The binder covers a patch of the target where a helix lies beside an exposed, largely nonpolar β-strand and the loops around it. The target is a pyruvate/ketoisovalerate oxidoreductase catalytic domain-containing protein from Bacillota, and the binder is a 69-residue minibinder.

Target sequence: MKKMELKMIIAGFGGQGVMVTGKLLGYTACANHKQAMFLPQYGPEQRGGTASCTVILSEEEVGSPIVGKADVLMVFNQPSLEKFLPRLKEGGLLFANGSLCDTSDLTEQFEVVSIPIDEMAKEMGARQVANIIMAGAFTAKTGIFTQEELSKSVKHMLGKKPEFIELNEAAVQKGISLVQNTSV

Starting binder sequence: GKSEEEILKEIKKLMKEILEKLKKVGEDERAELKKKMFDYLLKQMEKFGYSKEDAEITFEMVEARLEQL

The binder's first helix lies over target Met37 and Leu39 and reaches the loop from Glu61 to Pro65. Its third helix covers target Phe38 and the helix bearing Gly26, Tyr27 and Cys30. All structures and outcomes here are computed predictions, and none comes from an experiment. Each variant is built on the running best, initially the starting binder, and compared with it.

## Variant 1: Q68N

Binder Gln68, at the end of the third helix, hydrogen-bonds to target His33 and the Ala31 backbone. Shortening it to asparagine leaves predicted binding about the same, and the mutation is not kept. Asn68 still reaches both partners, which probably explains the tolerance.

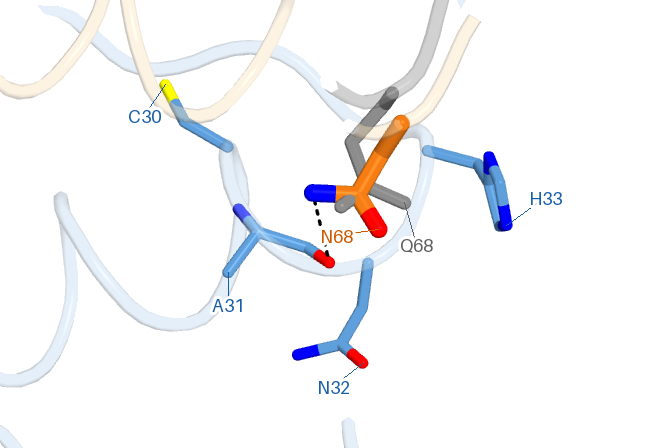
Q68N near target Ala31 and His33, with the old side chain in gray, the new one in orange and target residues in blue. Each close-up shows one of several predicted models, with close polar atoms joined by dashes; only those that persist from model to model count as bonds in the text.

## Variant 2: T58I

Binder Thr58, in the third helix, only grazes target Phe38. Isoleucine here is predicted to strengthen binding greatly, and this becomes the running best. Ile58 rests against the ring, and binder Met15 gains contact with target Met37. Isoleucine keeps threonine's β-branched shape without the hydroxyl, which likely suits this aromatic neighbor.

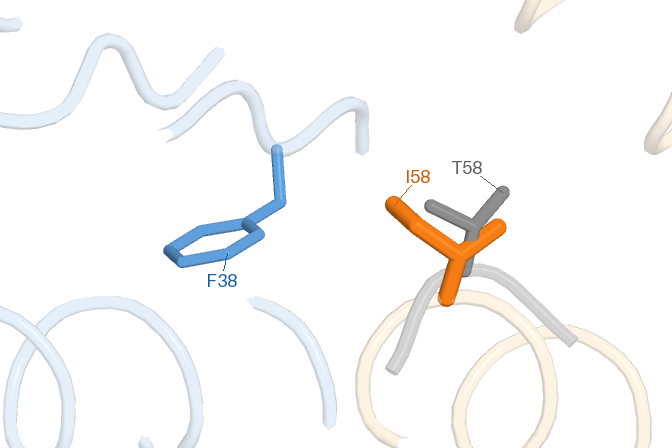
T58I beside target Phe38.

## Variant 3: E4V/K12E

In the first helix, binder Glu4 hydrogen-bonds to target Gln41 and Thr54 and forms a salt bridge with Arg87. Binder Lys12 hydrogen-bonds to the backbone of target Val62 and Gly63. The double mutant is a much poorer predicted binder. Val4 touches only target Leu39, and Glu12 only Met37. The lost polar links probably matter, but the two mutations cannot be separated here.

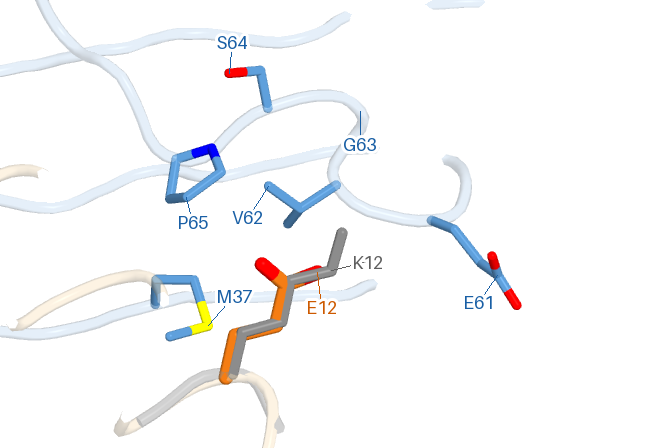
K12E with target Met37, Val62 and Gly63.

## Variant 4: A64K

Binder Ala64, in the third helix, sits against target Tyr27, Cys30 and Ala31. Lysine is expected to reduce affinity sharply. It keeps those neighbors and adds a hydrogen bond to Tyr27, while binder Met61 loses target Met37. The contacts do not readily explain so large a drop, though a long, charged chain may fit badly where two helices meet.

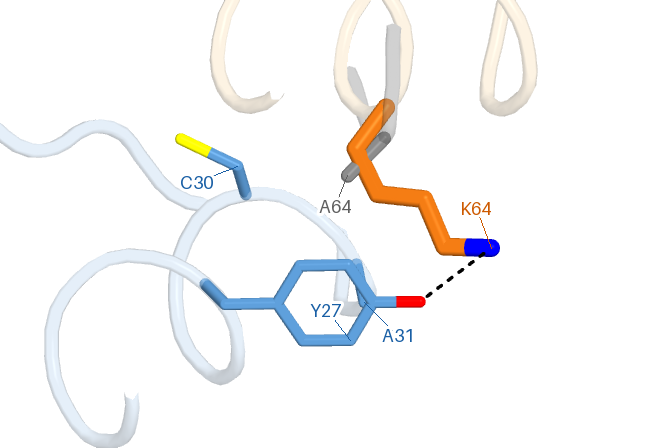
A64K against target Tyr27, Cys30 and Ala31.

## Variant 5: L8V

Binder Leu8, in the first helix, nestles among target Met37, Leu39 and Pro65. Valine is predicted to weaken binding substantially. It touches target Leu39, Ile56 and Ile66, and binder Lys12 loses its hydrogen bonds to the target loop. The shorter side chain may seat the helix differently.

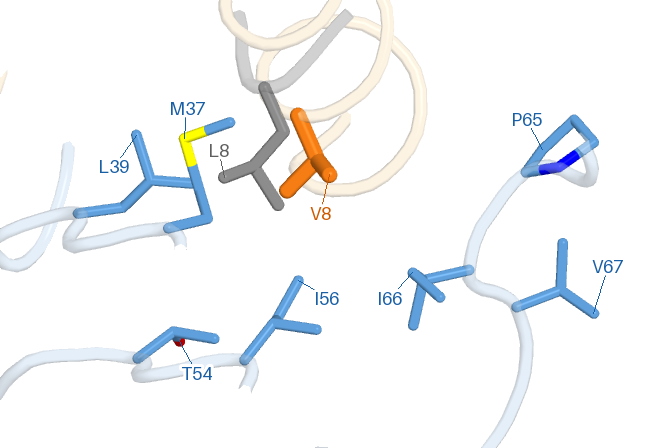
L8V among target Met37, Leu39, Ile56, Pro65 and Ile66.

## Variant 6: K12E

Binder Lys12, which bonds to the backbone of target Val62 and Gly63, now changes alone. The result is a poorer predicted binder. Glu12 retains only target Met37, and binder Leu8 loses Pro65. A carboxylate cannot donate hydrogen bonds to backbone carbonyls, a likely cause. The steeper fall with E4V/K12E suggests that E4V adds its own cost there.

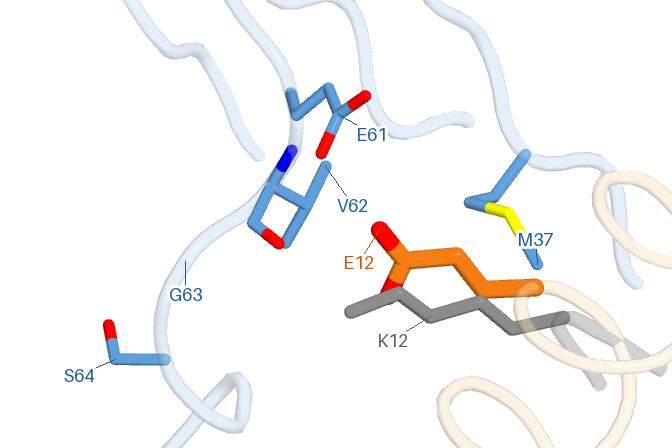
K12E beside target Met37 and the loop from Glu61 to Ser64.

## Variant 7: L8K/I58L

Binder Leu8 contacts target Met37, Leu39 and Pro65, while binder Ile58 contacts Phe38. Together these mutations are expected to reduce affinity greatly. Leu58 keeps Phe38, but Lys8 loses Met37, and binder Glu4 lets go of target Thr54 and Arg87. Charge in a nonpolar patch is a plausible cause, although either mutation could contribute.

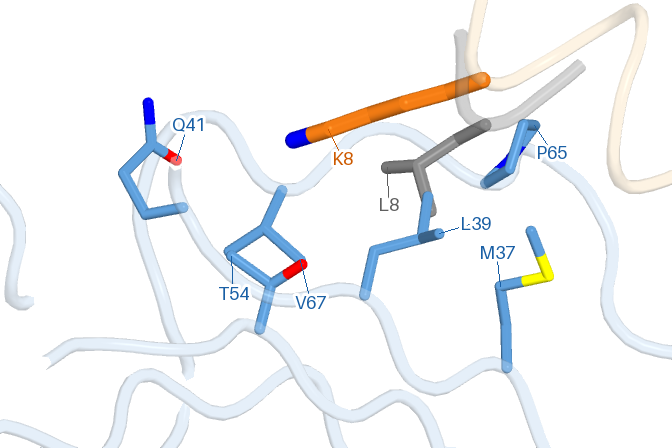
L8K with target Met37, Leu39, Thr54 and Pro65.

## Variant 8: R65E

Binder Arg65, in the third helix, lies along target Gln35 and hydrogen-bonds to it. Reversing its charge is predicted to weaken binding severely. The binder can no longer be placed reliably, so no new contacts can be read. Negative charge may be unwelcome beside the target's backbone carbonyls here.

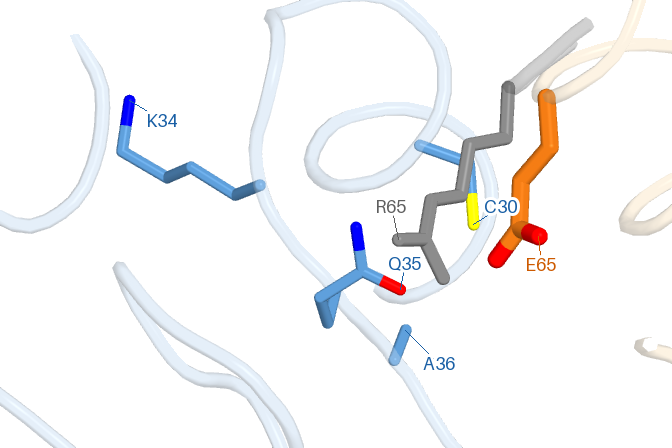
R65E near target Lys34, Gln35 and Ala36.

## Variant 9: L8K/K12E

These mutations replace binder Leu8, on target Met37, Leu39 and Pro65, and binder Lys12, bonded to the Val62 and Gly63 backbone. The variant is a far poorer predicted binder. No dependable bound arrangement emerges, perhaps because the first helix gives up a nonpolar and a polar anchor at once.

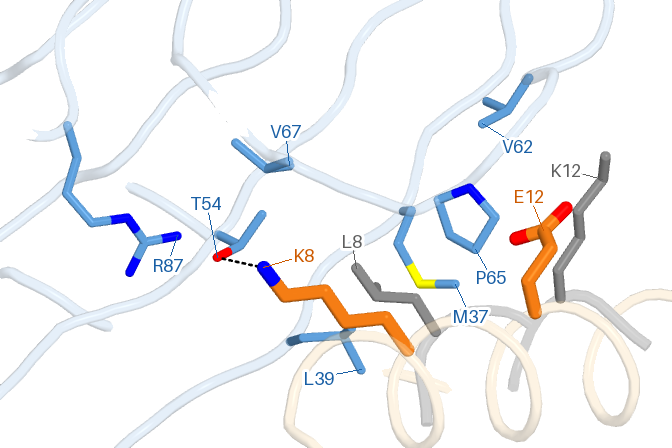
L8K/K12E with target Met37, Leu39, Val62 and Pro65.

## Variant 10: E5K/Q68N

Binder Glu5, in the first helix, leans on target Val67, and binder Gln68 bonds to target Ala31 and His33. The pair is expected to reduce affinity. Asn68 keeps both partners, while Lys5 merely brushes target Pro65. Since Q68N alone makes little difference in the starting binder, E5K is the likelier cause.

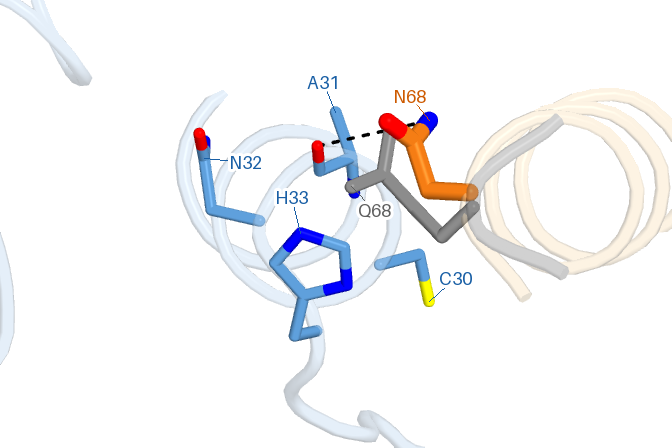
Q68N beside target Ala31, Asn32 and His33.

## Variant 11: L8W/M61V

Binder Leu8 touches target Met37, Leu39 and Pro65. Binder Met61, in the third helix, spans target Gly26, Cys30, Ala36, Met37 and Phe38. Changing both is predicted to weaken binding greatly, and the complex is too uncertain to interpret. Tryptophan may be too bulky and valine too short, but neither is tested alone.

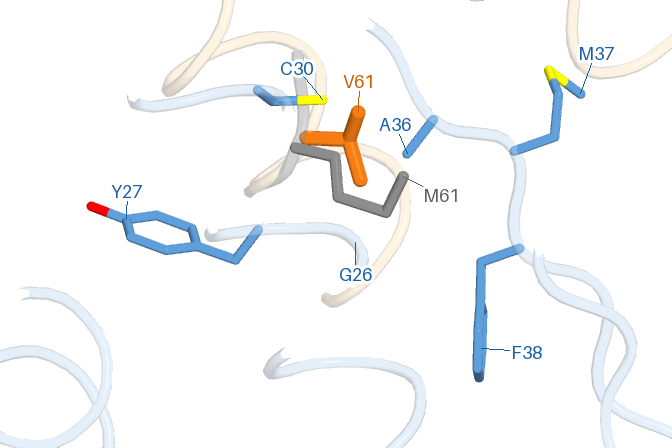
M61V, overlaid on the earlier design's pose, with target Gly26, Cys30, Ala36 and Phe38.

## Variant 12: M61N

Binder Met61 bridges the target helix at Gly26 and Cys30 and the strand from Ala36 to Phe38. With asparagine, the design is a much poorer predicted binder. Asn61 reaches only Cys30, so a short polar side chain probably leaves this nonpolar groove underfilled.

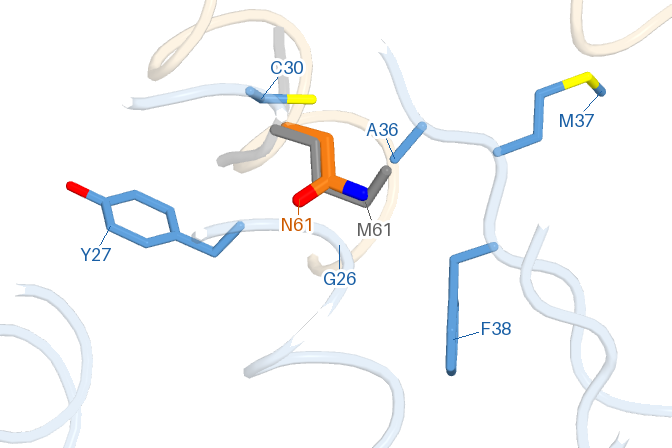
M61N among target Gly26, Cys30, Ala36, Met37 and Phe38.

## Variant 13: I58L

Binder Ile58, resting on target Phe38, becomes its isomer leucine. This is expected to reduce affinity markedly. Leu58 still meets Phe38, but other contacts shift: binder Met61 loses target Ala36 and Met37, and binder Leu8 trades target Pro65 for Ile66. Side-chain shape therefore seems to matter alongside hydrophobicity.

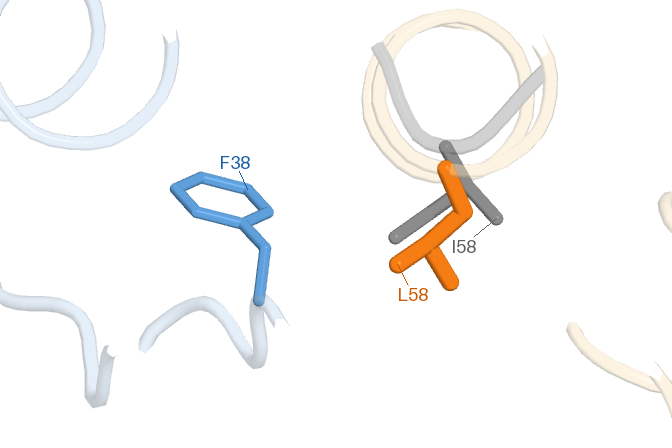
I58L beside target Phe38.

## Variant 14: M15Q

Binder Met15, in the first helix, lies against target Met37. Glutamine is predicted to strengthen binding, and it joins T58I in the running best. Gln15 hydrogen-bonds to the backbone of target Ala36. Satisfying an exposed strand backbone with an amide plausibly explains the gain, which comes even though binder Ile58 loses its contact with target Phe38.

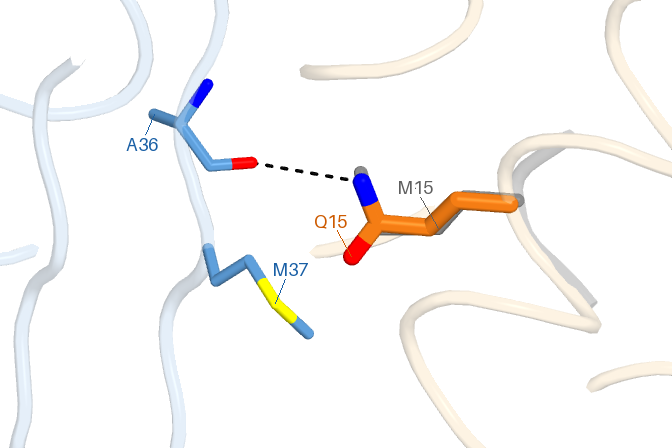
M15Q with target Ala36 and Met37.

## Variant 15: L8K

Binder Leu8, still among target Met37, Leu39 and Pro65, becomes lysine with no accompanying mutation. Predicted binding weakens greatly. Lys8 loses Met37 and sits near the like charge of target Arg87, while binder Glu4 loses its links to Thr54 and Arg87. Repulsion and poorer nonpolar packing probably both contribute.

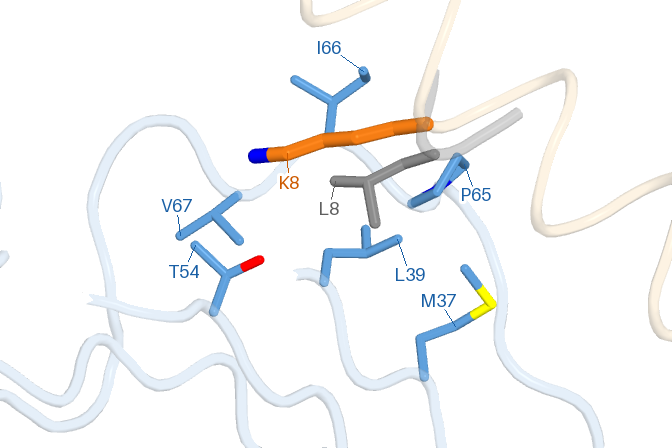
L8K among target Met37, Leu39, Thr54 and Pro65.

## Variant 16: R65L/Q68F

Binder Arg65 now only skims target Cys30 and His33 through Gln35, while binder Gln68 bonds to Ala31 and His33. Making both nonpolar gives a far poorer predicted binder. Leu65 touches target Cys30 and Phe68 touches His33, but the hydrogen bonds from binder positions 68 and 15 disappear. This rim may prefer polar partners, though neither mutation is isolated.

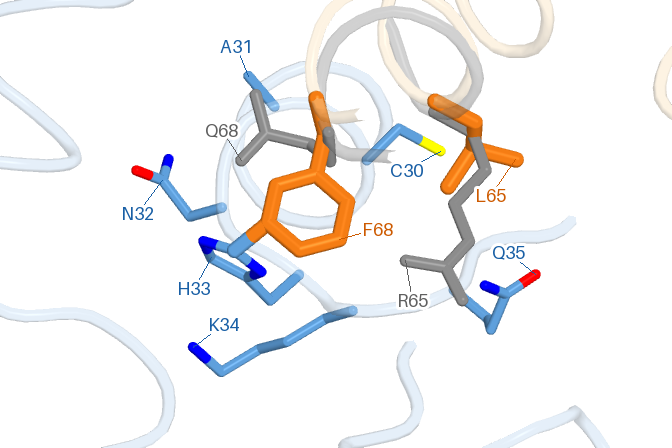
R65L/Q68F along target Cys30 through Gln35.

## Variant 17: E4F/M61L

Binder Glu4 makes polar links to target Gln41, Thr54 and Arg87, and binder Met61 fills the groove between target Cys30 and Phe38. The pair is expected to enhance affinity, and both mutations enter the running best. Phe4 lies across target Leu39, Pro40, Gln41 and Thr54, while Leu61 contacts Gly26, Tyr27, Cys30 and Ala36. The broad ring may repay the lost polar links while leucine keeps the groove filled, but the credit cannot be divided.

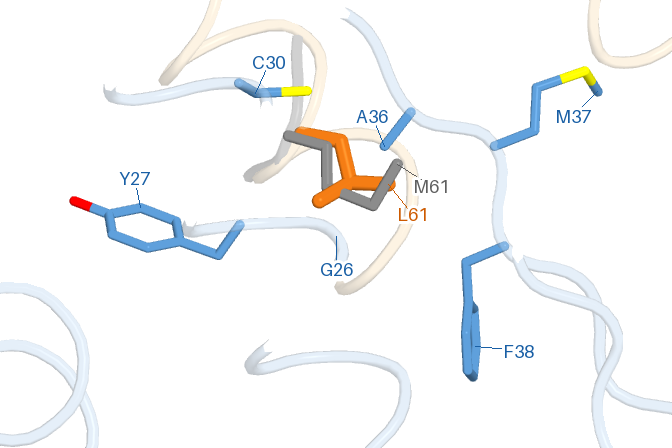
M61L among target Gly26, Tyr27, Cys30 and Ala36.

## Variant 18: R65Q

Binder Arg65 now hydrogen-bonds to the backbone of target Lys34 and rests on Gln35. With glutamine, expected affinity is essentially unchanged, and the running best stays. Gln65 keeps the Gln35 contact without the hydrogen bond, suggesting that positive charge is dispensable here.

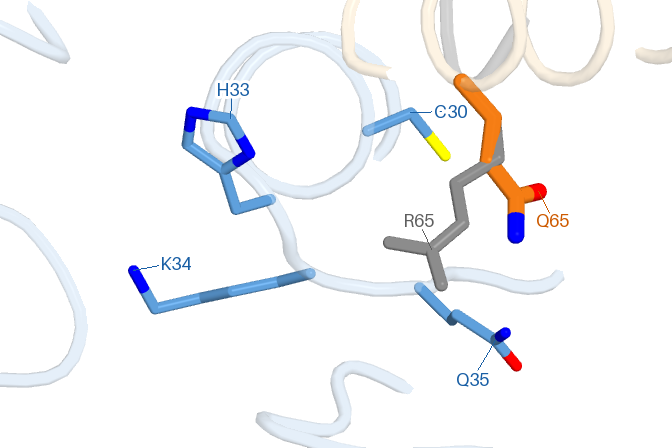
R65Q near target Lys34 and Gln35.

## The resulting design

The overall best is variant 17, which carries E4F/M15Q/T58I/M61L. It is a far better predicted binder than the starting design, and its interface is modelled with confidence.

Final binder sequence: GKSFEEILKEIKKLQKEILEKLKKVGEDERAELKKKMFDYLLKQMEKFGYSKEDAEIIFELVEARLEQL

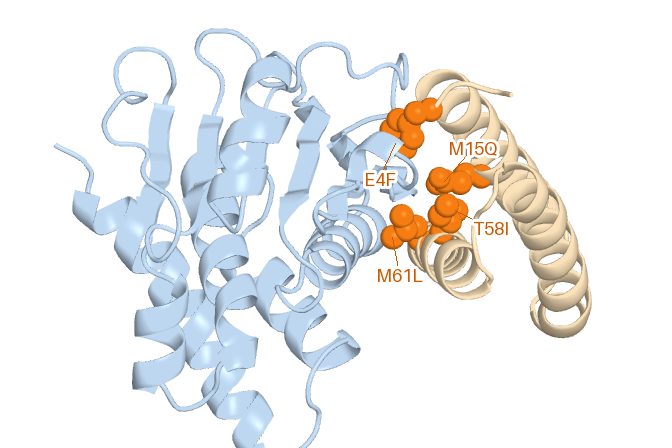
The whole final complex, with the target in pale blue, the binder in pale orange and the side chains that differ from the start as orange spheres.

## What this target wants

The predictions favor a nonpolar center with well-matched shapes. On the binder's first helix, Phe4, Ile7, Leu8 and Ile11 gather around target Leu39. On the third, binder Leu61 lies between the target's helix and strand, and the small Ala64 sits against target Tyr27, Cys30 and Ala31. Phe4 and Leu61 are supported only as a pair. Isoleucine at binder position 58 gives the largest predicted gain and is preferred to threonine or leucine, although its contact with target Phe38 does not persist in the final model.

Around this center, the predictions favor hydrogen-bond donors that reach the target's backbone: binder Lys12 to Val62 and Gly63, Gln15 to Ala36, and glutamine or asparagine at position 68 to Ala31. Binder position 65 accepts arginine or glutamine.

They disfavor valine or lysine at binder position 8, a short polar residue at 61, lysine at 64, glutamate at 12 or 65, and nonpolar residues at 65 and 68 together.